# Fitting a nanobody to a sulfur carrier protein

How can one binder satisfy greasy side chains, exposed charges and a glycine-rich tail at once? That was the problem posed by this site on the molybdopterin synthase sulfur carrier subunit of an unclassified Spirochaetota bacterium. Every structure and effect described here came from computation, with none measured by experiment.

The target sequence: MNDSAAGAAGAGLSVSVRYLSAVREQAGKRRDEVRLPSGSTLAAAAEWIRSNRGIEVPGPALMSTLNGHGWAQLPEGTATVLRDGDEIALFPLLSGG

The starting nanobody: QVQLVESGGGLVQAGGSLRLSCAASGRYAEIDIMGWFRQAPGKERDIVAAIVLINGFPYYADSVKGRFTISRDNAKNTVYLQMNSLKPEDTAVYYCNAEYHEDDDFTGGVSWGQGTQVTVSS

Backbone model:
């Protein structure tokens, strides 16, 4: 019995995560290319970022976008289903004080 | 290091419009965020608007929402501030800033322009 079933079911999606401004120092990199299973939601990407970069997203000191749209403005929030080529950007809260 | 060149300030009547420009040049790996701040006499320098260059996500201070629009031209590393319905309280020196990174992963900085005067007369 061939074990390629995991590989065939593993046709996944790729999400680009960009770490901007001071978030780059926290992440230790400019960006990640994150592979996730097909059908993954934004919540899965958030967990990947927390687990792999130690960044709590969403968070009170952090702005987060999906394809240029703030996560708080998405109709389904973190239940939003991701698509191949989606882009997440993380950056500090922009208010100047 | 990023160098910023501001233009577009001047004297305008209340209710009028001005458009500020800020062009970035110099050595850097990436500019992440550009924005506009202003400082009126006797006051702290306050944020007016900012834009995330990779995706165009904008931020506006409450005092300018609906009147000011920030935009970008990434091909020129330039941002614009369209200021409509200007009021005397918008009178200030307006400063462009940029948050950027250099070629190494963790070296970066913030650059400020020299400022441009905007004066709104009644």
């Amino acid at each position: 019995m061939n074990d390629s079933a995991a590989g065939a079911a593993g046709a996944g999606l790729s999400v680009s995560v960009r770490y901007l401004s001071a978030v780059r120092e926290q992440a230790g990199k400019r960006r990640d290319e994150v592979r996730l299973p097909s059908g993954s939601t934004l919540a899965a990407a958030a967990e990947w970022i927390r687990s792999n970069r130690g960044i709590e997203v969403p968070g009170p000191a952090l702005m987060s976008t999906l394809n240029g749209h703030g996560w708080a403005q998405l109709p389904e929030g973190t239940a939003t289903v991701l698509r191949d080529g989606d882009e997440i950007a993380l950056f500090p809260l922009l208010s100047g004080g | 290091q990023v160098q910023l060149v501001e233009s577009g300030g001047g004297l305008v009547q209340a209710g009028g419009s001005l458009r500020l420009s800020c062009a970035a040049s110099g050595r850097y790996a990436e500019i992440d965020i550009m924005g506009w701040f202003r400082q009126a006499p006797g006051k702290e320098r306050d944020i007016v608007a900012a834009i995330v260059l990779i995706n165009g996500f904008p931020y506006y201070a409450d005092s300018v929402k609906g009147r000011f629009t920030i935009s970008r031209d990434n091909a020129k590393n330039t941002v614009y501030l369209q200021m409509n319905s200007l009021k005397p309280e918008d009178t200030a020196v307006y400063y462009c800033n940029a948050e950027y990174h250099e070629d190494d992963d963790f070296t970066g900085g913030v650059s400020w322009g020299q400022g441009t005067q905007v004066t709104v007369s009644s």

Numbering runs sequentially along each chain, rather than by an antibody scheme. At the outset, the binder's CDR2 covered the target's strands around Met63, Thr65 and Phe91, its CDR1 and CDR3 flanked target Ser21 and Arg24, and its framework met the tail at Leu94. Each design was compared with the incumbent, the best so far.

## E99M

E99M was predicted to weaken binding greatly. In CDR3, Glu99 had hydrogen-bonded to target Ser21, and with methionine the model found no reliable complex. Losing a polar partner may have mattered, though that bond alone need not explain the result.

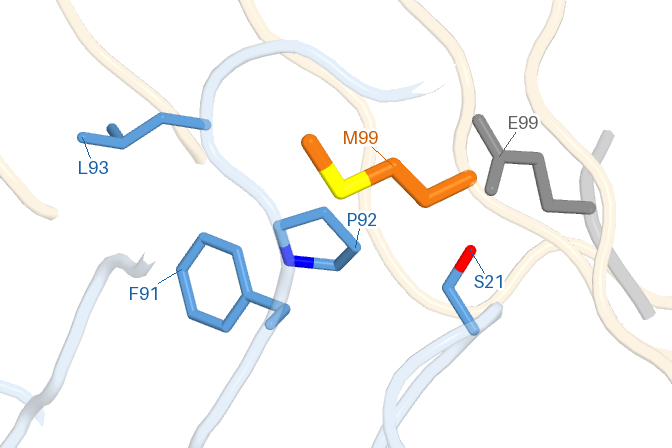
E99M beside target Ser21, Phe91 and Pro92, with the old side chain gray, the new one orange and target residues blue. Only one of the repeated predictions is pictured each time, with dashes for its possible hydrogen bonds; some don't hold up in repeat predictions, and the text doesn't count them.

## N55A+F57Q+D105K

With N55A+F57Q+D105K, the nanobody was far less likely to bind, by the model, and had no dependable placement. Asn55 had hydrogen-bonded to target Thr65, Phe57 had covered Met63 and Phe91, and Asp105 had paired with Arg30. Any of these losses could have been responsible.

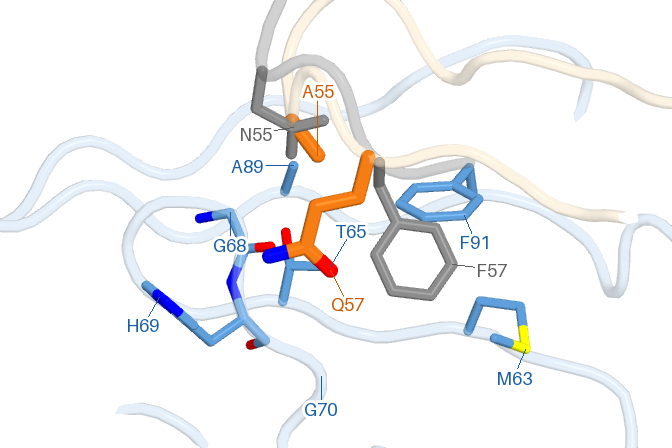
N55A and F57Q, laid onto the earlier pose, near target Met63, Thr65 and Phe91.

## E30Q+V52I

E30Q+V52I was predicted to be very harmful, leaving the complex unresolved. Glutamine removed the charge behind Glu30's salt bridge to target Arg24, while isoleucine added bulk where Val52 met target Phe91. Their effects could not be separated.

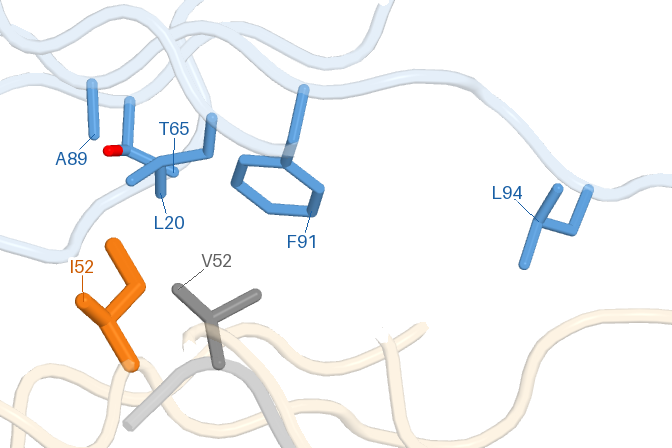
V52I near target Leu20, Phe91 and Leu94.

## F57R

On its own, F57R was predicted to weaken binding sharply, and no credible pose emerged. The CDR2 ring had rested on target Met63, Thr65 and Phe91. A flexible, charged side chain presumably made a poor cover for that largely nonpolar patch.

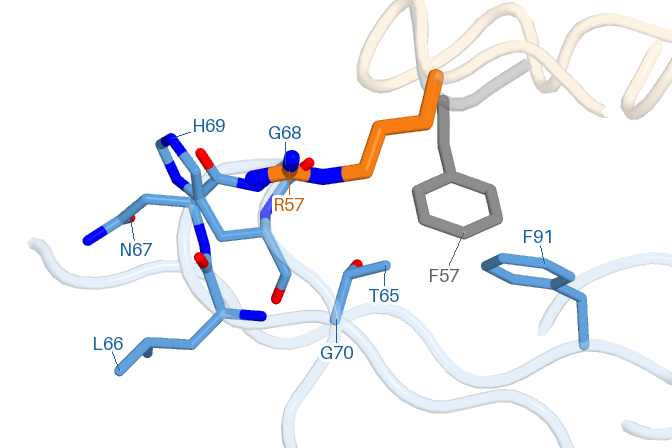
F57R, laid onto the earlier pose, near target Thr65, Gly70 and Phe91.

## G108P

G108P was predicted to strengthen binding greatly and became the incumbent. Glycine had made no lasting contact, whereas proline sat against target Ser21 and Ala22. Elsewhere in CDR3, His101 traded its hydrogen bond with target Arg24 for one with the Ser21 backbone, and Phe106 gained a backbone-to-backbone bond with Glu25 and contact with Lys29. Proline restricts backbone motion, so it may have both filled space and organized the loop.

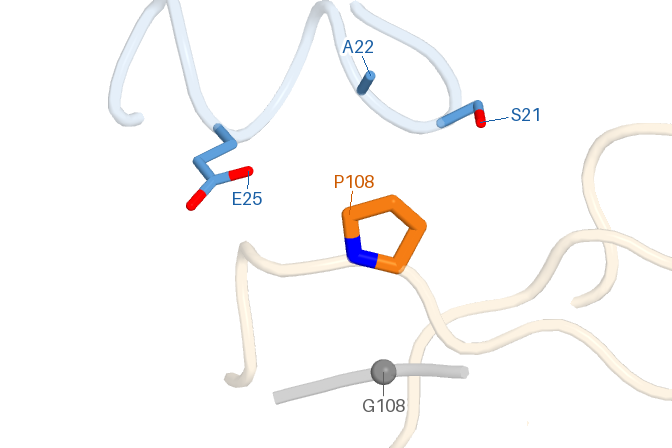
G108P beside target Ser21, Ala22 and Glu25.

## P108R

P108R made binding much less likely, by the model. Arginine kept contact with target Ser21 and formed a backbone hydrogen bond to Glu25, but left Ala22. Binder Phe106 and Thr107 both lost their bonds to Glu25, and Ile33 lost target Leu94, suggesting that the long side chain unsettled the surrounding fit.

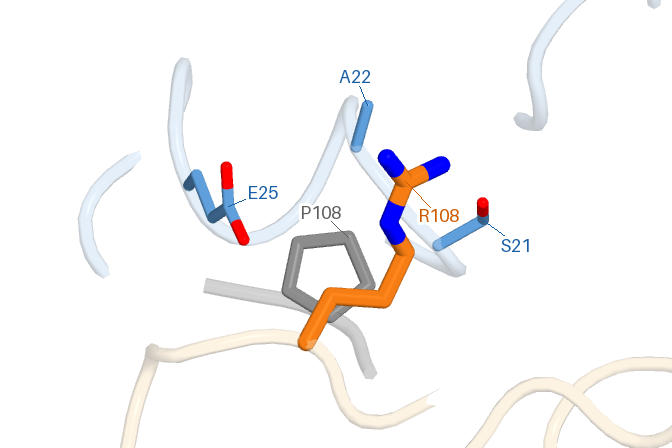
P108R beside target Ser21, Ala22 and Glu25.

## A29F+F106L

A29F+F106L was predicted to be helpful, and both substitutions were carried forward. Position 29, in CDR1, had no steady contact before or after. Leu106 reproduced phenylalanine's packing against target Arg24, Gly28 and Lys29, along with its backbone bond to Glu25. The contacts left the gain unexplained.

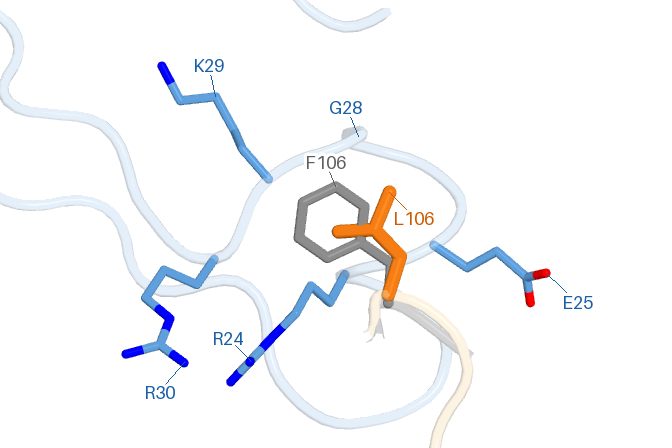
F106L near target Arg24, Glu25, Gly28 and Lys29.

## N55Y+D103G+D105T

For N55Y+D103G+D105T, the prediction was much weaker binding. Tyr55 reached target Glu87 and Ala89, hydrogen-bonding to the former, but gave up asparagine's bond to Thr65, and binder Ile54 lost target Leu20. The two aspartates had only grazed target Arg24, although removing their charges near an arginine could also have hurt.

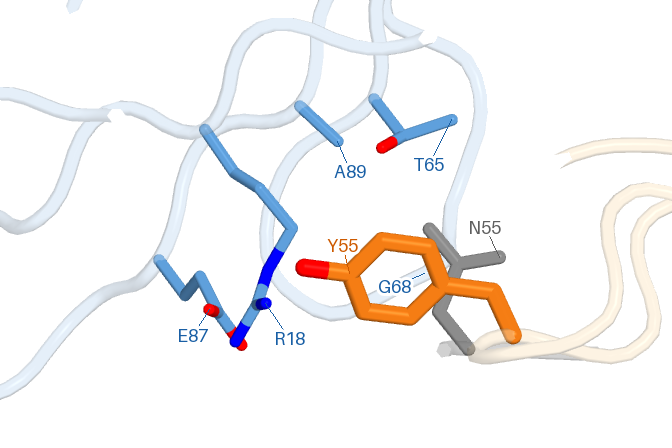
N55Y near target Thr65, Gly68, Glu87 and Ala89.

## D32E+T107V

D32E+T107V was predicted to be very harmful. The longer Glu32 kept the salt bridge to target Arg24 and the bond to the Ser21 backbone, but no longer packed against Ser21. Valine, lacking threonine's hydroxyl, lost the hydrogen bond to target Glu25. A new backbone bond from binder Asp105 to Arg24 apparently did not compensate.

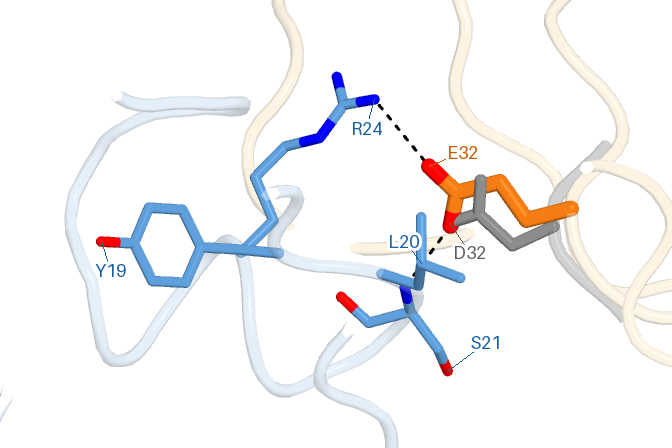
D32E beside target Leu20, Ser21 and Arg24.

## V52F+I54Y

The V52F+I54Y design was far less likely to bind, by the model, which could not place it with confidence. Val52 had touched target Phe91, and Ile54 had lain against Arg18 and Leu20. Two added rings may have overcrowded this part of CDR2.

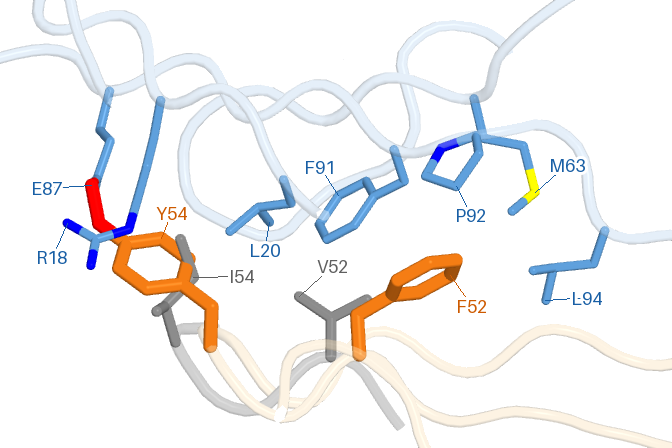
V52F and I54Y near target Arg18, Leu20 and Phe91.

## E30Y+D32W+L106F

Binding was predicted to weaken severely with E30Y+D32W+L106F, and no trustworthy complex formed. Glu30 had paired with target Arg24 and Arg30, and Asp32 with Arg24. Since phenylalanine had occupied position 106 in earlier complexes, replacing the two CDR1 acids with aromatics seemed the likelier cause.

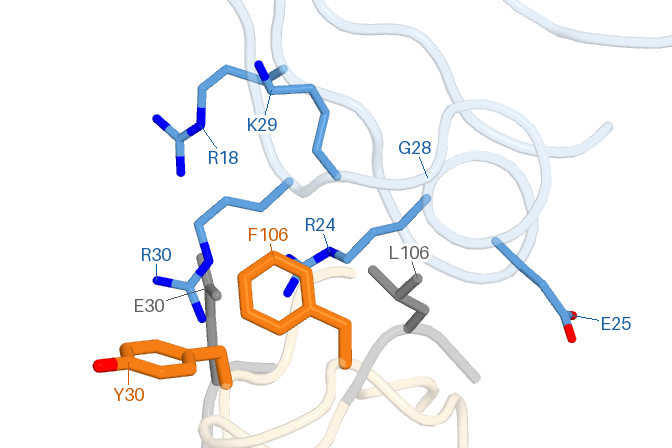
E30Y and L106F, laid onto the earlier pose, near target Arg24, Lys29 and Arg30.

## I54F+E99D+D103Y

I54F+E99D+D103Y was predicted to weaken binding. Phe54 extended isoleucine's contacts to target Glu87 and Ala89, Asp99 kept the hydrogen bond to Ser21, and Tyr103 lost only a faint contact with Arg24. Binder Ile33 even gained target Phe91, so the contacts did not account for the decline.

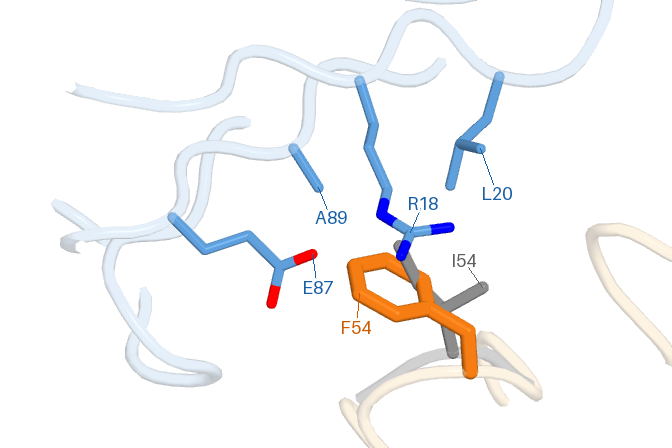
I54F near target Arg18, Leu20, Glu87 and Ala89.

## E99R+P108A+V110T

E99R+P108A+V110T was predicted to be harmless but no improvement, so the incumbent stayed. Arg99 lost the bond to target Ser21 and merely brushed it and the tail. Ala108 held Ser21 but not Ala22, position 110 still had no steady contact, and binder Thr107 lost its bond to Glu25. In this combination, at least, neither the acid at 99 nor the proline was indispensable.

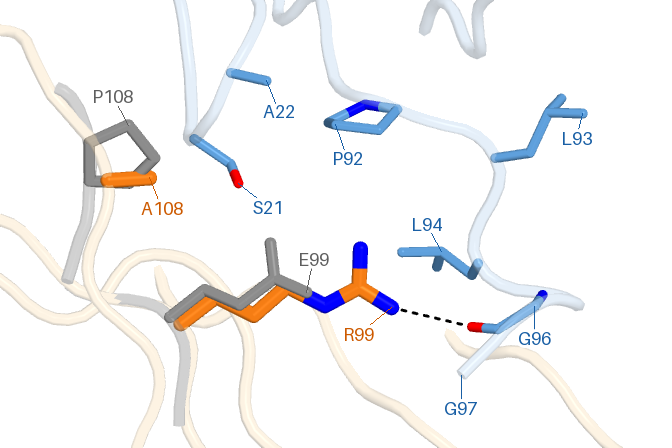
E99R and P108A near target Ser21, Ala22 and Leu94.

## I33L+V52A+D104E

I33L+V52A+D104E was predicted to strengthen binding and became the incumbent. Ile33 had packed only on target Leu94, whereas leucine also reached Ser21, Phe91 and Pro92. The smaller Ala52 retained Phe91, and Glu104 shed a marginal contact with Arg30.

The tail now lay against framework Phe37, from Leu94 to Gly96, while binder Tyr59 lost Leu94 and Ser95 and Ile54 lost Leu20. Better nonpolar packing was a plausible reason, though no single substitution could claim the credit.

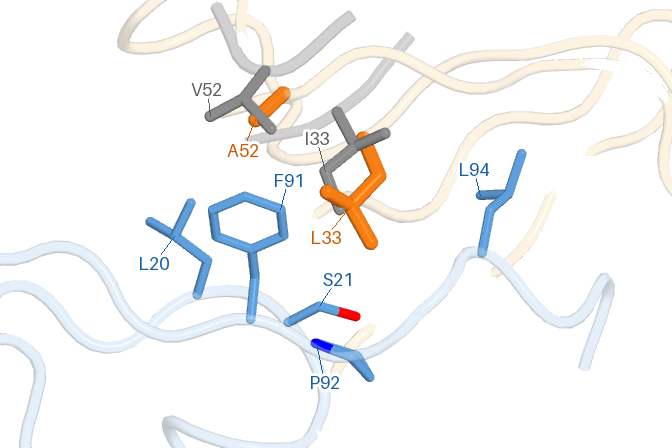
I33L and V52A near target Ser21, Phe91, Pro92 and Leu94.

## F57L+V110I

F57L+V110I left the nanobody much less likely to bind, by the model, with no settled pose. Phe57 had spanned target Met63, Thr65, Gly70 and Phe91, and Val110 had by now come to rest on Gly96 and Gly97. Leucine may have lacked the ring's breadth, or isoleucine may have crowded the tail.

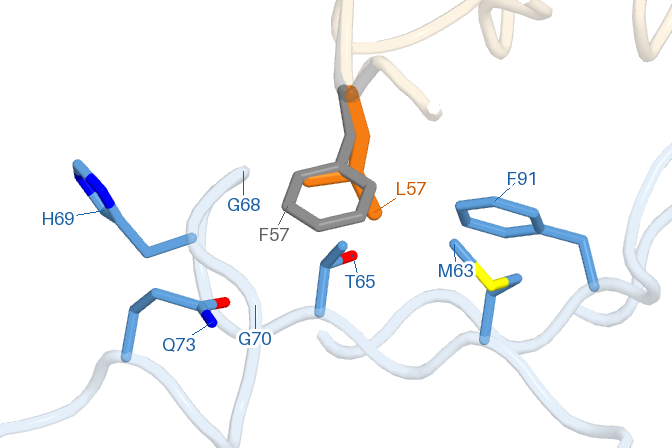
F57L, laid onto the earlier pose, near target Met63, Thr65, Gly70 and Phe91.

## F57Y

F57Y was predicted to leave binding essentially unchanged and was not adopted. Tyrosine preserved the ring's contacts, added target His69 and hydrogen-bonded to Gln73. The ring seemed to be what mattered, with the new bond perhaps only repaying the cost of taking a hydroxyl out of water.

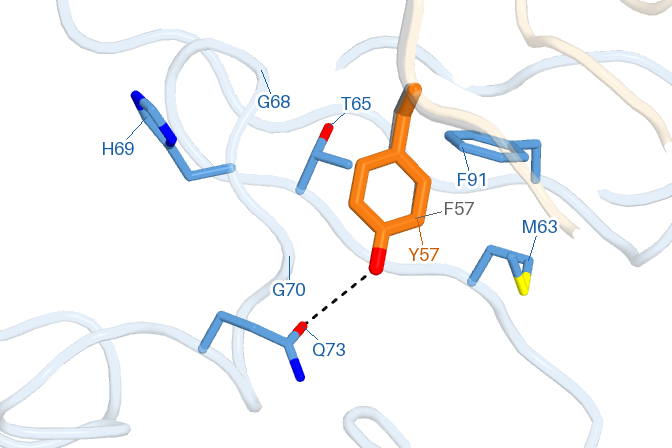
F57Y near target Met63, His69, Gln73 and Phe91.

## F57I+Y59F+N97V

F57I+Y59F+N97V was predicted to be very harmful, yielding no convincing complex. It removed the ring at 57, the hydroxyl of Tyr59, which had lain against target Met63 and Leu93, and the amide of Asn97 beside target Leu94. The result fitted a need for an aromatic at 57 without isolating it.

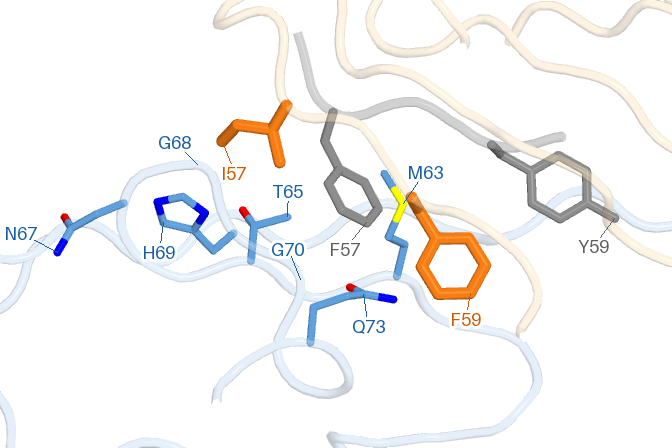
F57I and Y59F near target Met63, Thr65 and Gly70.

## L33G

The single substitution L33G was predicted to weaken binding substantially. Glycine gave up target Ser21, Phe91 and Pro92 and scarcely reached Leu94. Binder Ile54 regained target Leu20, but Ile47 and Asn97 lost Leu94, and Val110 lost Gly96. Leucine thus appeared to help seat the tail against other binder residues.

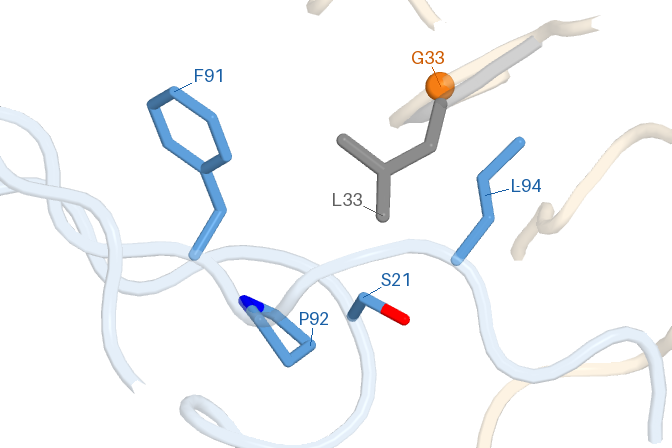
L33G near target Ser21, Phe91, Pro92 and Leu94.

## G35R+N97D

With G35R+N97D, binding became far less likely, by the model. Arg35 only skimmed target Leu94, as glycine had, and Asp97 lost asparagine's contact with it. The tail left binder Phe37 and shifted toward Ile47 and Tyr59. Two new charges probably made poor neighbors for a leucine.

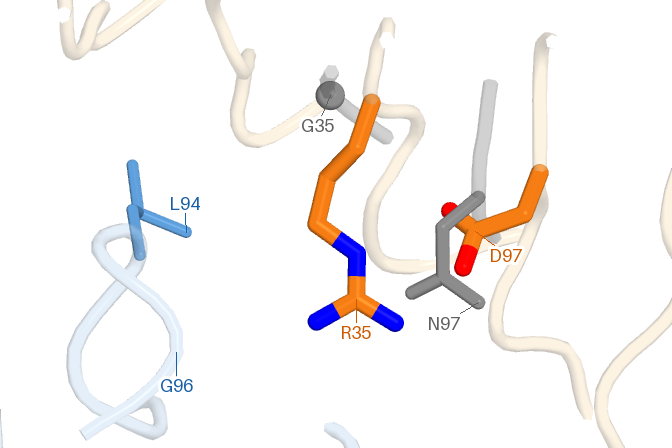
G35R and N97D near target Leu94 and Gly96.

## What the predictions favored

The best design carried A29F+I33L+V52A+D104E+F106L+G108P. It was predicted to bind far more strongly than the starting nanobody, with a confidently modelled interface.

Its sequence: QVQLVESGGGLVQAGGSLRLSCAASGRYFEIDLMGWFRQAPGKERDIVAAIALINGFPYYADSVKGRFTISRDNAKNTVYLQMNSLKPEDTAVYYCNAEYHEDEDLTPGVSWGQGTQVTVSS

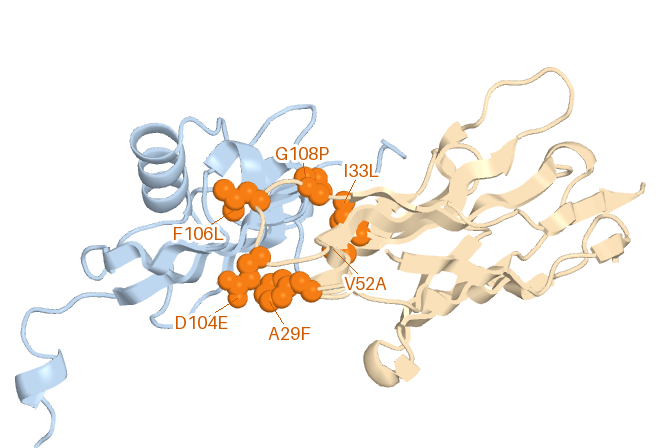
The final complex, with the target pale blue, the binder pale orange and side chains differing from the start as orange spheres.

On the target's nonpolar face, the predictions favored phenylalanine or tyrosine at binder position 57, over Met63 and Phe91, and leucine at 33, between Phe91 and Leu94. A small residue at 52 suited the best design, in which binder Phe37, Ile47, Asn97 and Val110 cradled the tail.

Around the target's arginines, they favored keeping binder Glu30 and Asp32, with Asn55 bonding to target Thr65 and Thr107 to Glu25, although these were only changed in combinations. Beside target Ser21, proline was favored at 108, with alanine tolerated in one combination.

The clearest things to avoid were arginine at 57 or 108, glycine at 33 and methionine at 99. Less certainly, the predictions disfavored extra bulk at 52 and 54, and new charges at 35 and 97, beside target Leu94.